Mutational analysis of an antibody Fv designed against DsrE

The target was the sulfur reduction protein DsrE from Gammaproteobacteria.

Target sequence: MTISNTKKDILVFAISDHAEAMRVAAGLTIFGHRVSCIFVDRHIEENAETIENAELLELCEIEPLSILDDANMQQIDQVQFRAELDKSNHILTI

Starting Fv, with VH and VL each numbered sequentially: VH: EVQLQESGPSLVKPSQTLSLTCSVTGDSASNLRLSWIRKFPGNKLEYMGYISEYGSSRYHPSLKSRISITRDTSKNQHYLQLSSVTTEDTATYYCANMIKDYWGEGTLVTVSA VL: DIVLTQSPATLSVTPGDSVSLSCRASQSVDNRLHWYQQKSHESPRLLIKYASSLESGIPSRFSGSGSGTDFTLSINSVETEDFGMYFCQQSQSLLKTFGGGTKLEIK

Modelled complex:
Amino acid sequence: MTISNTKKDILVFAISDHAEAMRVAAGLTIFGHRVSCIFVDRHIEENAETIENAELLELCEIEPLSILDDANMQQIDQVQFRAELDKSNHILTI
Amino acid sequence: EVQLQESGPSLVKPSQTLSLTCSVTGDSASNLRLSWIRKFPGNKLEYMGYISEYGSSRYHPSLKSRISITRDTSKNQHYLQLSSVTTEDTATYYCANMIKDYWGEGTLVTVSA
Amino acid sequence: DIVLTQSPATLSVTPGDSVSLSCRASQSVDNRLHWYQQKSHESPRLLIKYASSLESGIPSRFSGSGSGTDFTLSINSVETEDFGMYFCQQSQSLLKTFGGGTKLEIK
């Protein structure tokens, strides 16, 4: 019961493939997990796929976060970054 | 840096539609994510909703049937429409990008017969 | 909706006093709780983000603490410029909510 239906706190780091990171974050939310998505290396790639997947994140109630300064994406500092790590059951790097 | 300015009528009659414009100017102003917030008499704040940088809108459930948040990207203007207003909609209305803490000056709208 | 309950509704103090303002969330918001100040005839201004991170340009007499459901904004040695409204705001959900506010006024 608990293993197959256990809700997890999952942190997705978007590093090399932003569109895939977003798609995976949305998919994990559909599976009933609580998901945070953090962009760590650069601003979101601007292409049709990332725009589409940003809409998926919004439908899944996921607000993307970034360590970078961006007027459209909530910036997190080291205190918040540590808090996201500490609450996570699982971390995915994509 | 970005500047936000609300504009629209200061007096609206009950049952009419309240229509406000937020003009966005300054560096990096295009496609800005924007929220609408109002402050009631008695100093209560209500988050009304937002429009994303991609043009999708989300609304507070209590307003969902009466609210519309839209934009014109060619003018860098955002619009709030609130239909079927009553005196309980009297408030100061703000547009804001809460990520960068950019706020307009606010505009008082009074709903009165 | 996540309801934020602020107390007290009003604090009357003399400049130099130290005060604490409370915000309680109806469900856990982790540390995604922020504090705003709004002075008369001004727009809201962010003071503290993520429960405890002081925003750039905000005096160090302001501090925040808490996590989960119980949060506190502290002002050490209130100055005359600090009088006004204080609101907590949560960002655990995409549709933000504000607390009812605490008015800080001169005694």

All structures and binding outcomes described here were predicted by computation, and none was measured.

(1) The first mutant combined VH R33G with VL L94V, and the starting design, as incumbent, was by far the better predicted binder. VH Arg33 had made a backbone hydrogen bond to target Asn72, while VL Leu94 had rested against target Glu58, Glu61 and Glu63. The mutant could not be placed reliably on DsrE, and the cost of each truncation remained unresolved.

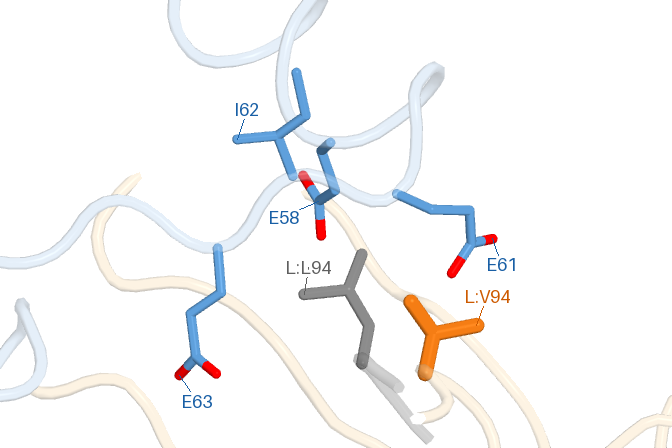
VL L94V overlaid on the incumbent's pose near target Glu58, Glu61 and Glu63, with the old side chain gray, the new one orange and target residues blue. The close-ups each come from a single predicted structure, whose polar contacts are dashed; the discussion ignores those that don't recur across predictions.

(2) VH Y54G with VH R58H gave weaker predicted binding than the incumbent. VH Tyr54 had covered target Ile51 and Ala54, and VH Arg58 had bonded to the backbone of target Glu58 and paired with Glu61. The new binding mode was uncertain, but losing a nonpolar contact, a positive charge or both was a plausible cause.

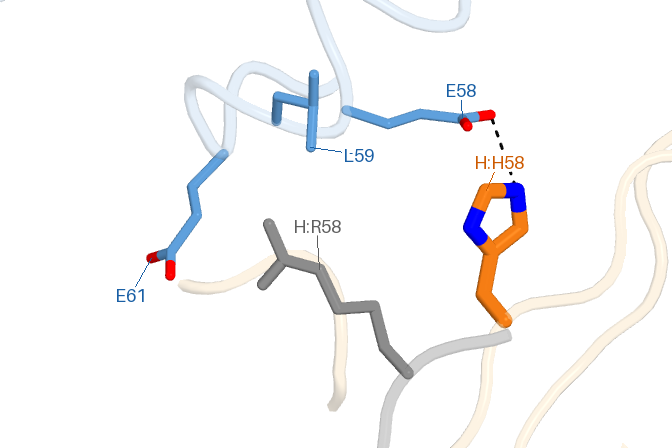
VH R58H beside target Glu58, Leu59 and Glu61.

(3) VH L32I with VH N97V was predicted to be highly detrimental. VH Leu32 had only grazed the target, whereas VH Asn97 had hydrogen-bonded to the backbone of target Ala71. A valine side chain cannot make that bond, although without a dependable model of the complex this explanation stayed tentative.

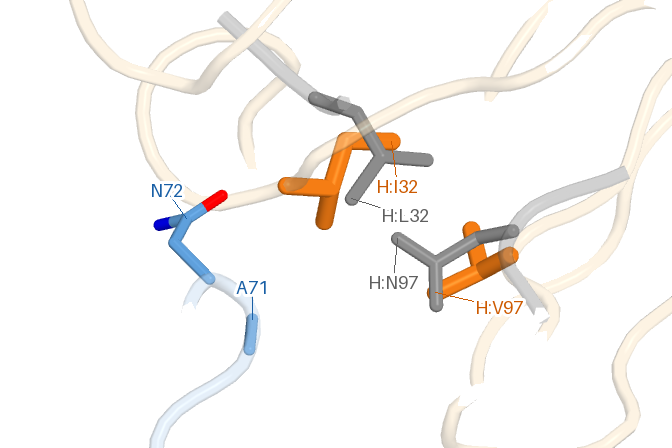
VH L32I and VH N97V beside target Ala71 and Asn72.

(4) Between the incumbent and the mutant carrying VH L32H and VL Y50R, the prediction strongly favored the incumbent. VL Tyr50 had lain against target Gln74, Ile76 and Gln80. A charged group may have suited this uncharged patch poorly, but the mutant's position was uncertain and the histidine could also have contributed.

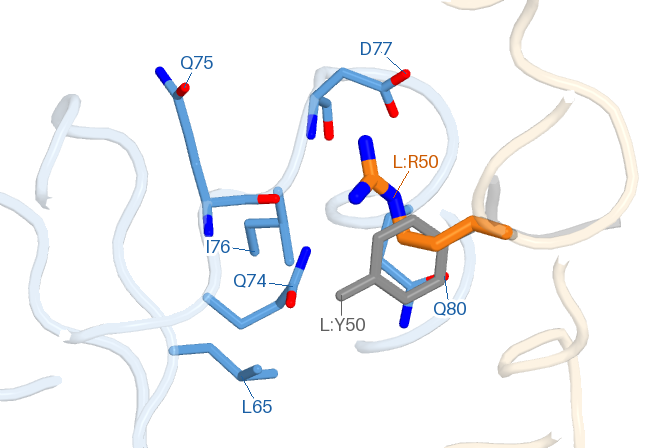
VL Y50R overlaid on the incumbent's pose near target Gln74, Ile76 and Gln80.

(5) VH I99Y with VL Q92E gave much stronger predicted binding, and this mutant became the incumbent. VH Tyr99 kept the isoleucine's contacts with target Ala71, Asn72 and Met73, extended them to Glu63 and Gln74, and hydrogen-bonded to Glu63. VL residue 92 merely exchanged a marginal contact with target Arg34 for one with Glu61. The larger, hydroxyl-bearing ring was thus the likelier contributor, though neither mutation was tested alone.

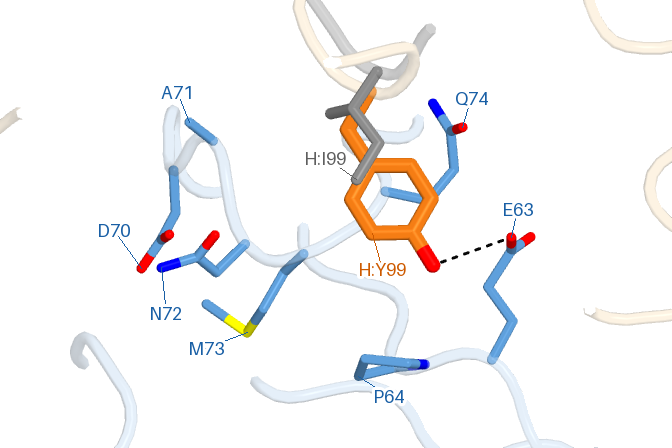
VH I99Y among target Glu63, Ala71, Asn72, Met73 and Gln74.

(6) VL L94A was computed to be detrimental. Alanine preserved the backbone hydrogen bond to target Glu61 but gave up the leucine's packing against Glu58, Glu61 and Glu63. Even this acidic patch appeared to reward nonpolar bulk, presumably because glutamate side chains offer methylene groups to lean on.

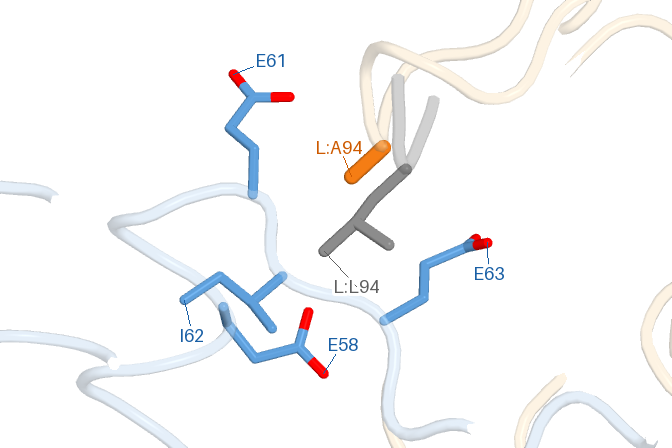
VL L94A beside target Glu58, Glu61, Ile62 and Glu63.

(7) Of the incumbent and the VH E53Q mutant, the better predicted binder was the mutant, which was carried forward. Both residues lay against target Asn72, but the glutamate had also placed a negative charge near target Glu58. The similarly shaped, neutral amide probably relieved that repulsion while preserving the fit.

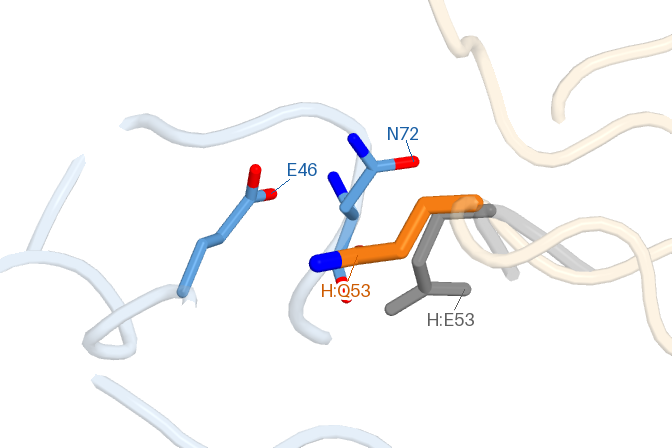
VH E53Q beside target Glu46 and Asn72.

(8) VH R33K was about equivalent to the incumbent in predicted binding and was not adopted. Lysine kept the backbone hydrogen bond to target Asn72 but lost the arginine's salt bridge to Glu58. Meanwhile, VH Ser56 switched its hydrogen bond from target Glu55 to Glu58, so the bridge may have been either dispensable or compensated.

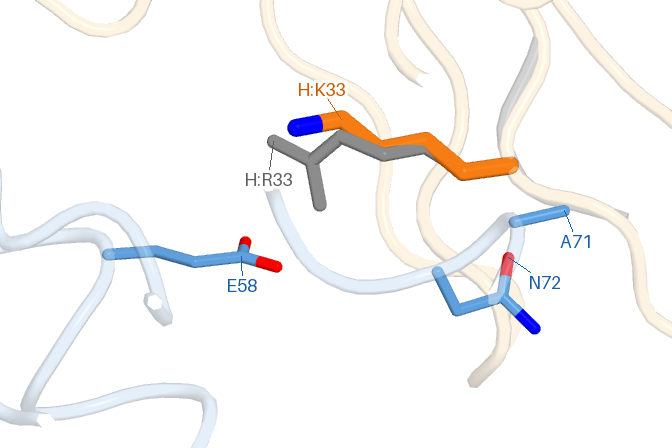
VH R33K beside target Glu58, Ala71 and Asn72.

(9) VL Y50L was predicted to be beneficial and entered the incumbent. Leucine no longer packed against target Ile76, but retained Gln74 and Gln80 and added a backbone hydrogen bond to the latter. VL Ser91 also gained a hydrogen bond to target Glu63. A more compact nonpolar side chain may have let the neighboring loops settle more favorably.

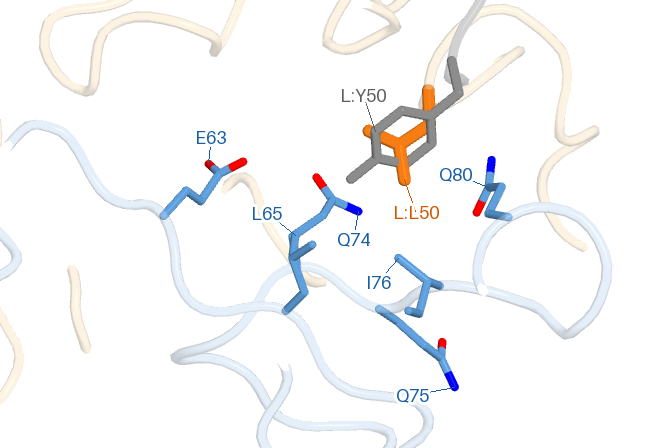
VL Y50L among target Gln74, Ile76 and Gln80.

(10) When VH Y50N with VH Y99G was compared with the incumbent, the incumbent was the far better modelled binder. VH Tyr50 had both packed against and hydrogen-bonded to target Glu58, while VH Tyr99 had spanned target Glu63 and Ala71 through Gln74. Neither replacement held a consistent contact, suggesting that one or both rings were important supports.

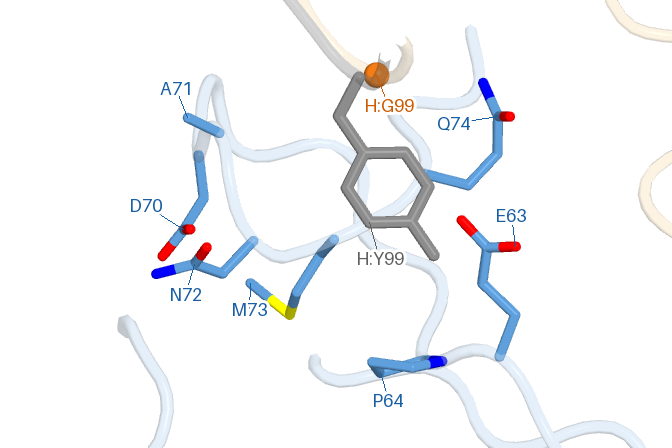
VH Y99G among target Glu63, Ala71, Asn72, Met73 and Gln74.

(11) VH Y50R with VL L50T was expected to bind much more weakly than the incumbent. VH Arg50 replaced the tyrosine's packing and hydrogen bond at target Glu58 with a salt bridge. VL Thr50 hydrogen-bonded to target Gln80 but lost the packing against Gln74. The new polar contacts apparently could not offset the lost ones, although the two mutations' effects were not separable.

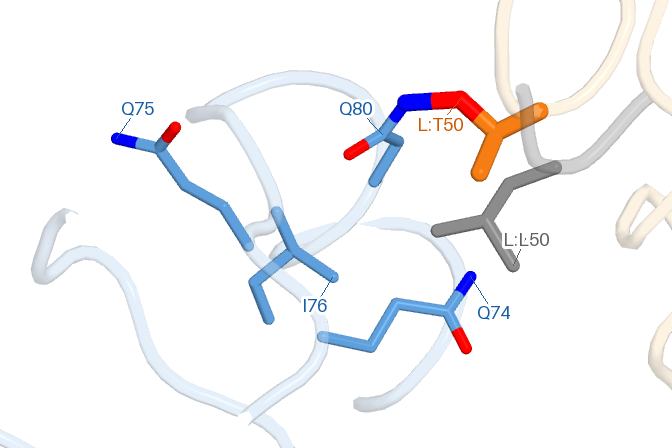
VL L50T beside target Gln74, Ile76 and Gln80.

(12) VH Q53K with the framework mutation VL K49S was computed to be inconsequential, and neither was kept. VH Lys53 stayed against target Asn72 and gained a salt bridge to Glu46, while VH Arg33 lost its backbone bond to target Asn72. VL residue 49 remained peripheral. Avoiding a negative charge at VH position 53 seemed to matter more than supplying a positive one.

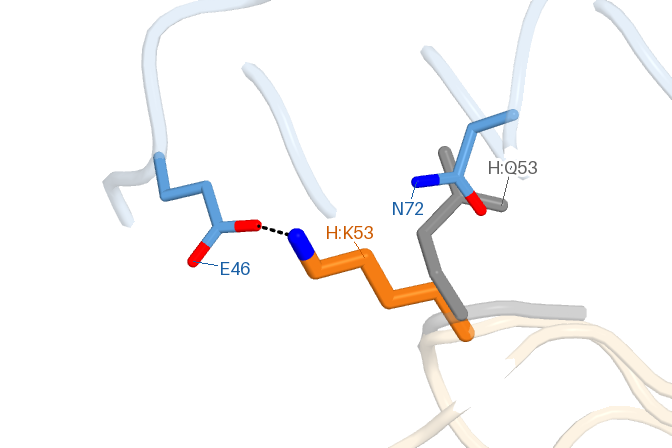
VH Q53K beside target Glu46 and Asn72.

(13) Of the VL S93N mutant and the incumbent, neither was clearly the better predicted binder, so serine stayed. Its hydrogen bond to target Glu61 dwindled to a glancing contact with asparagine, suggesting that the bond contributed little.

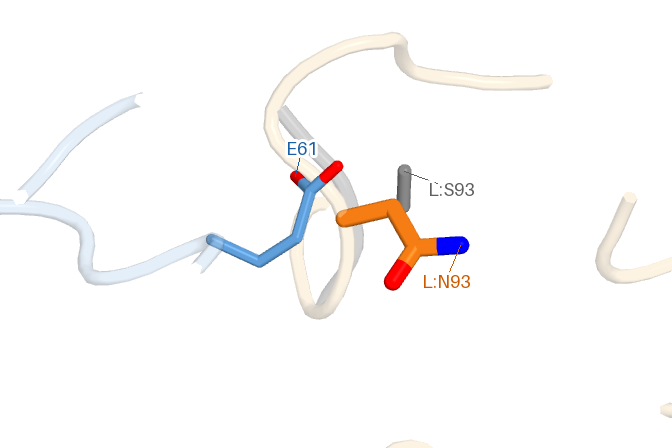
VL S93N beside target Glu61.

(14) VL L50K gave far weaker predicted binding than the incumbent. Lysine lay against target Ile76 and Gln80 and formed a salt bridge with Glu84, but lost the leucine's Gln74 contact and backbone bond to Gln80. VL Arg32 simultaneously lost its own bridge to target Glu84. The lysine therefore seemed to displace an existing ion pair while spoiling the local fit.

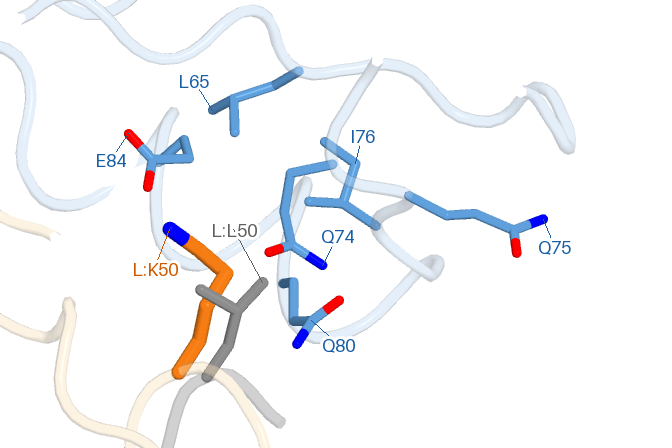
VL L50K among target Gln74, Ile76, Gln80 and Glu84.

(15) VL R32S with VL S91N was modelled as detrimental. VL Arg32 had hydrogen-bonded to target Ser36 and paired with Glu84, whereas serine made no lasting contact. VL Asn91 kept the hydrogen bond to target Glu63, but VL Lys96 lost its salt bridge there. These losses presumably outweighed any relief from removing a positive charge near target Arg34 and Lys87.

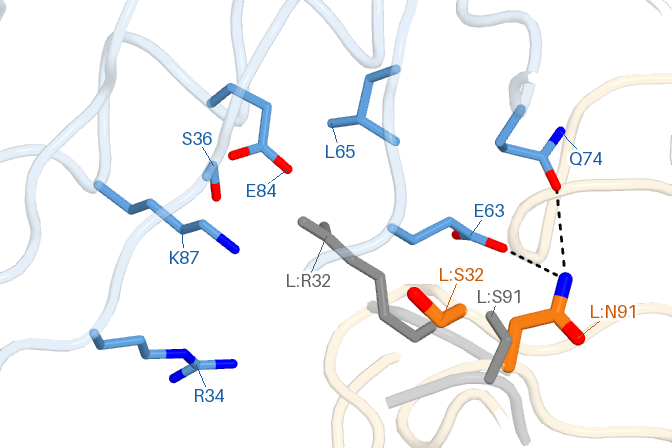
VL R32S and VL S91N among target Arg34, Ser36, Glu63, Glu84 and Lys87.

(16) Between VH L32Y and the incumbent, the prediction favored neither, and leucine was retained. Tyrosine packed against target Ala71, which leucine had only brushed, but the added contact brought no evident benefit.

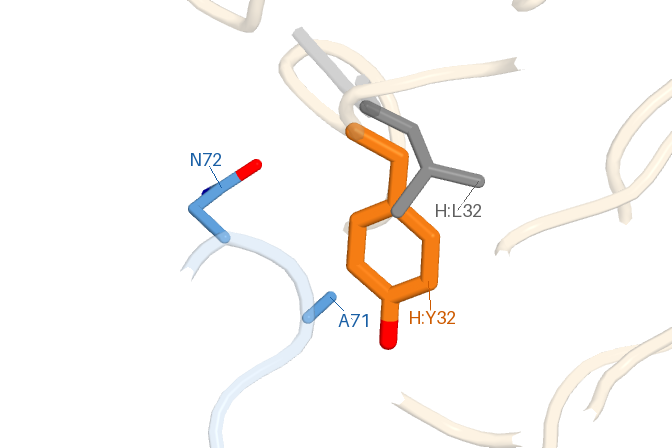
VH L32Y beside target Ala71 and Asn72.

(17) VL S93A was roughly equivalent to the incumbent in computed binding and was not adopted. Alanine forfeited the hydrogen bond to target Glu61, as asparagine had, strengthening the inference that this bond was expendable.

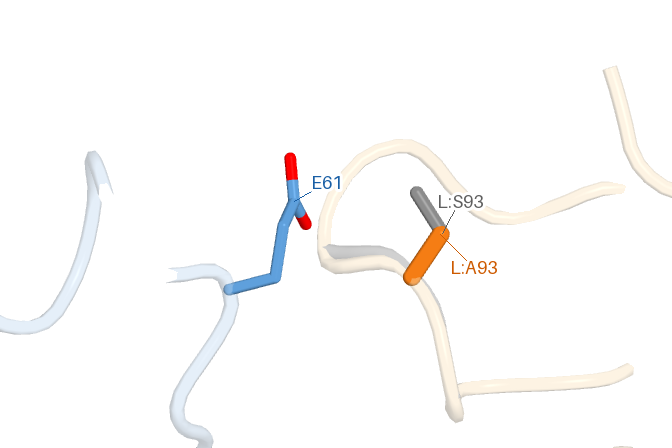
VL S93A beside target Glu61.

(18) VH N97R with VL S91R was predicted to be severely detrimental. VH Asn97 had hydrogen-bonded to the backbone of target Ala71, and VL Ser91 to target Glu63, yet both arginines scarcely engaged DsrE. VH Lys100 also lost its salt bridge to target Asp69. One or both long side chains probably shifted the interface, despite the attraction expected from nearby acidic residues.

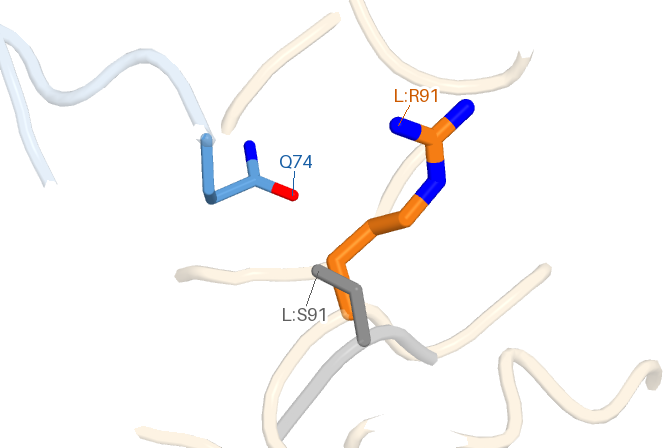
VL S91R near target Gln74, with the incumbent overlaid on the mutant's pose.

The best design overall was mutant 9, which carried VH E53Q, VH I99Y, VL Y50L and VL Q92E. Its interface was modelled with confidence, and its predicted binding was far stronger than that of the starting Fv.

Final sequence: VH: EVQLQESGPSLVKPSQTLSLTCSVTGDSASNLRLSWIRKFPGNKLEYMGYISQYGSSRYHPSLKSRISITRDTSKNQHYLQLSSVTTEDTATYYCANMYKDYWGEGTLVTVSA VL: DIVLTQSPATLSVTPGDSVSLSCRASQSVDNRLHWYQQKSHESPRLLIKLASSLESGIPSRFSGSGSGTDFTLSINSVETEDFGMYFCQQSESLLKTFGGGTKLEIK

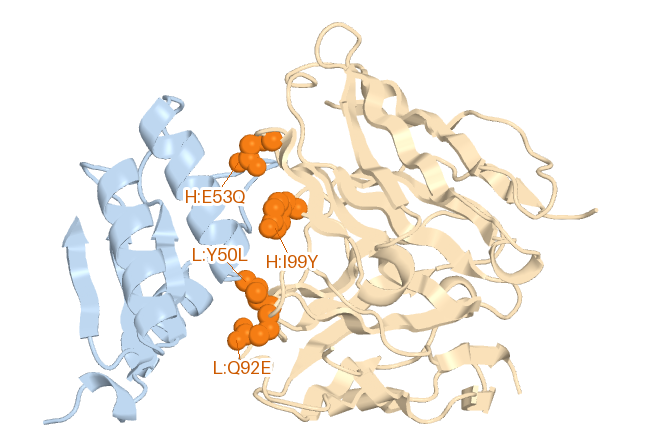
The final complex, with DsrE pale blue, the Fv pale orange and side chains differing from the start as orange spheres.

Taken together, the predictions favored close packing against a largely acidic surface. The preferred design placed tyrosine at VH 99 across target Glu63 and Ala71 through Gln74, at VH 50 against target Glu58, and at VH 54 over target Ile51 and Ala54, although each was changed only in double mutants. Single mutations supported leucine at VL 50 against target Gln74 and Gln80, leucine at VL 94 against the target's glutamate cluster, and neutral glutamine at VH 53.

Around these contacts, the favored design paired VH Arg58, VH Lys100, VL Arg32 and VL Lys96 with target Glu61, Asp69, Glu84 and Glu63, respectively, and in the final model VL Glu92 paired with target Arg34. It kept short hydrogen-bonding side chains at VH 97 and VL 91, whereas VL 93 tolerated both replacements tried. The predictions disfavored glutamate at VH 53, lysine at VL 50, truncation of the packing residues, and arginines introduced together at VH 97 and VL 91. New salt bridges gained at the expense of existing packing accompanied much weaker predicted binding.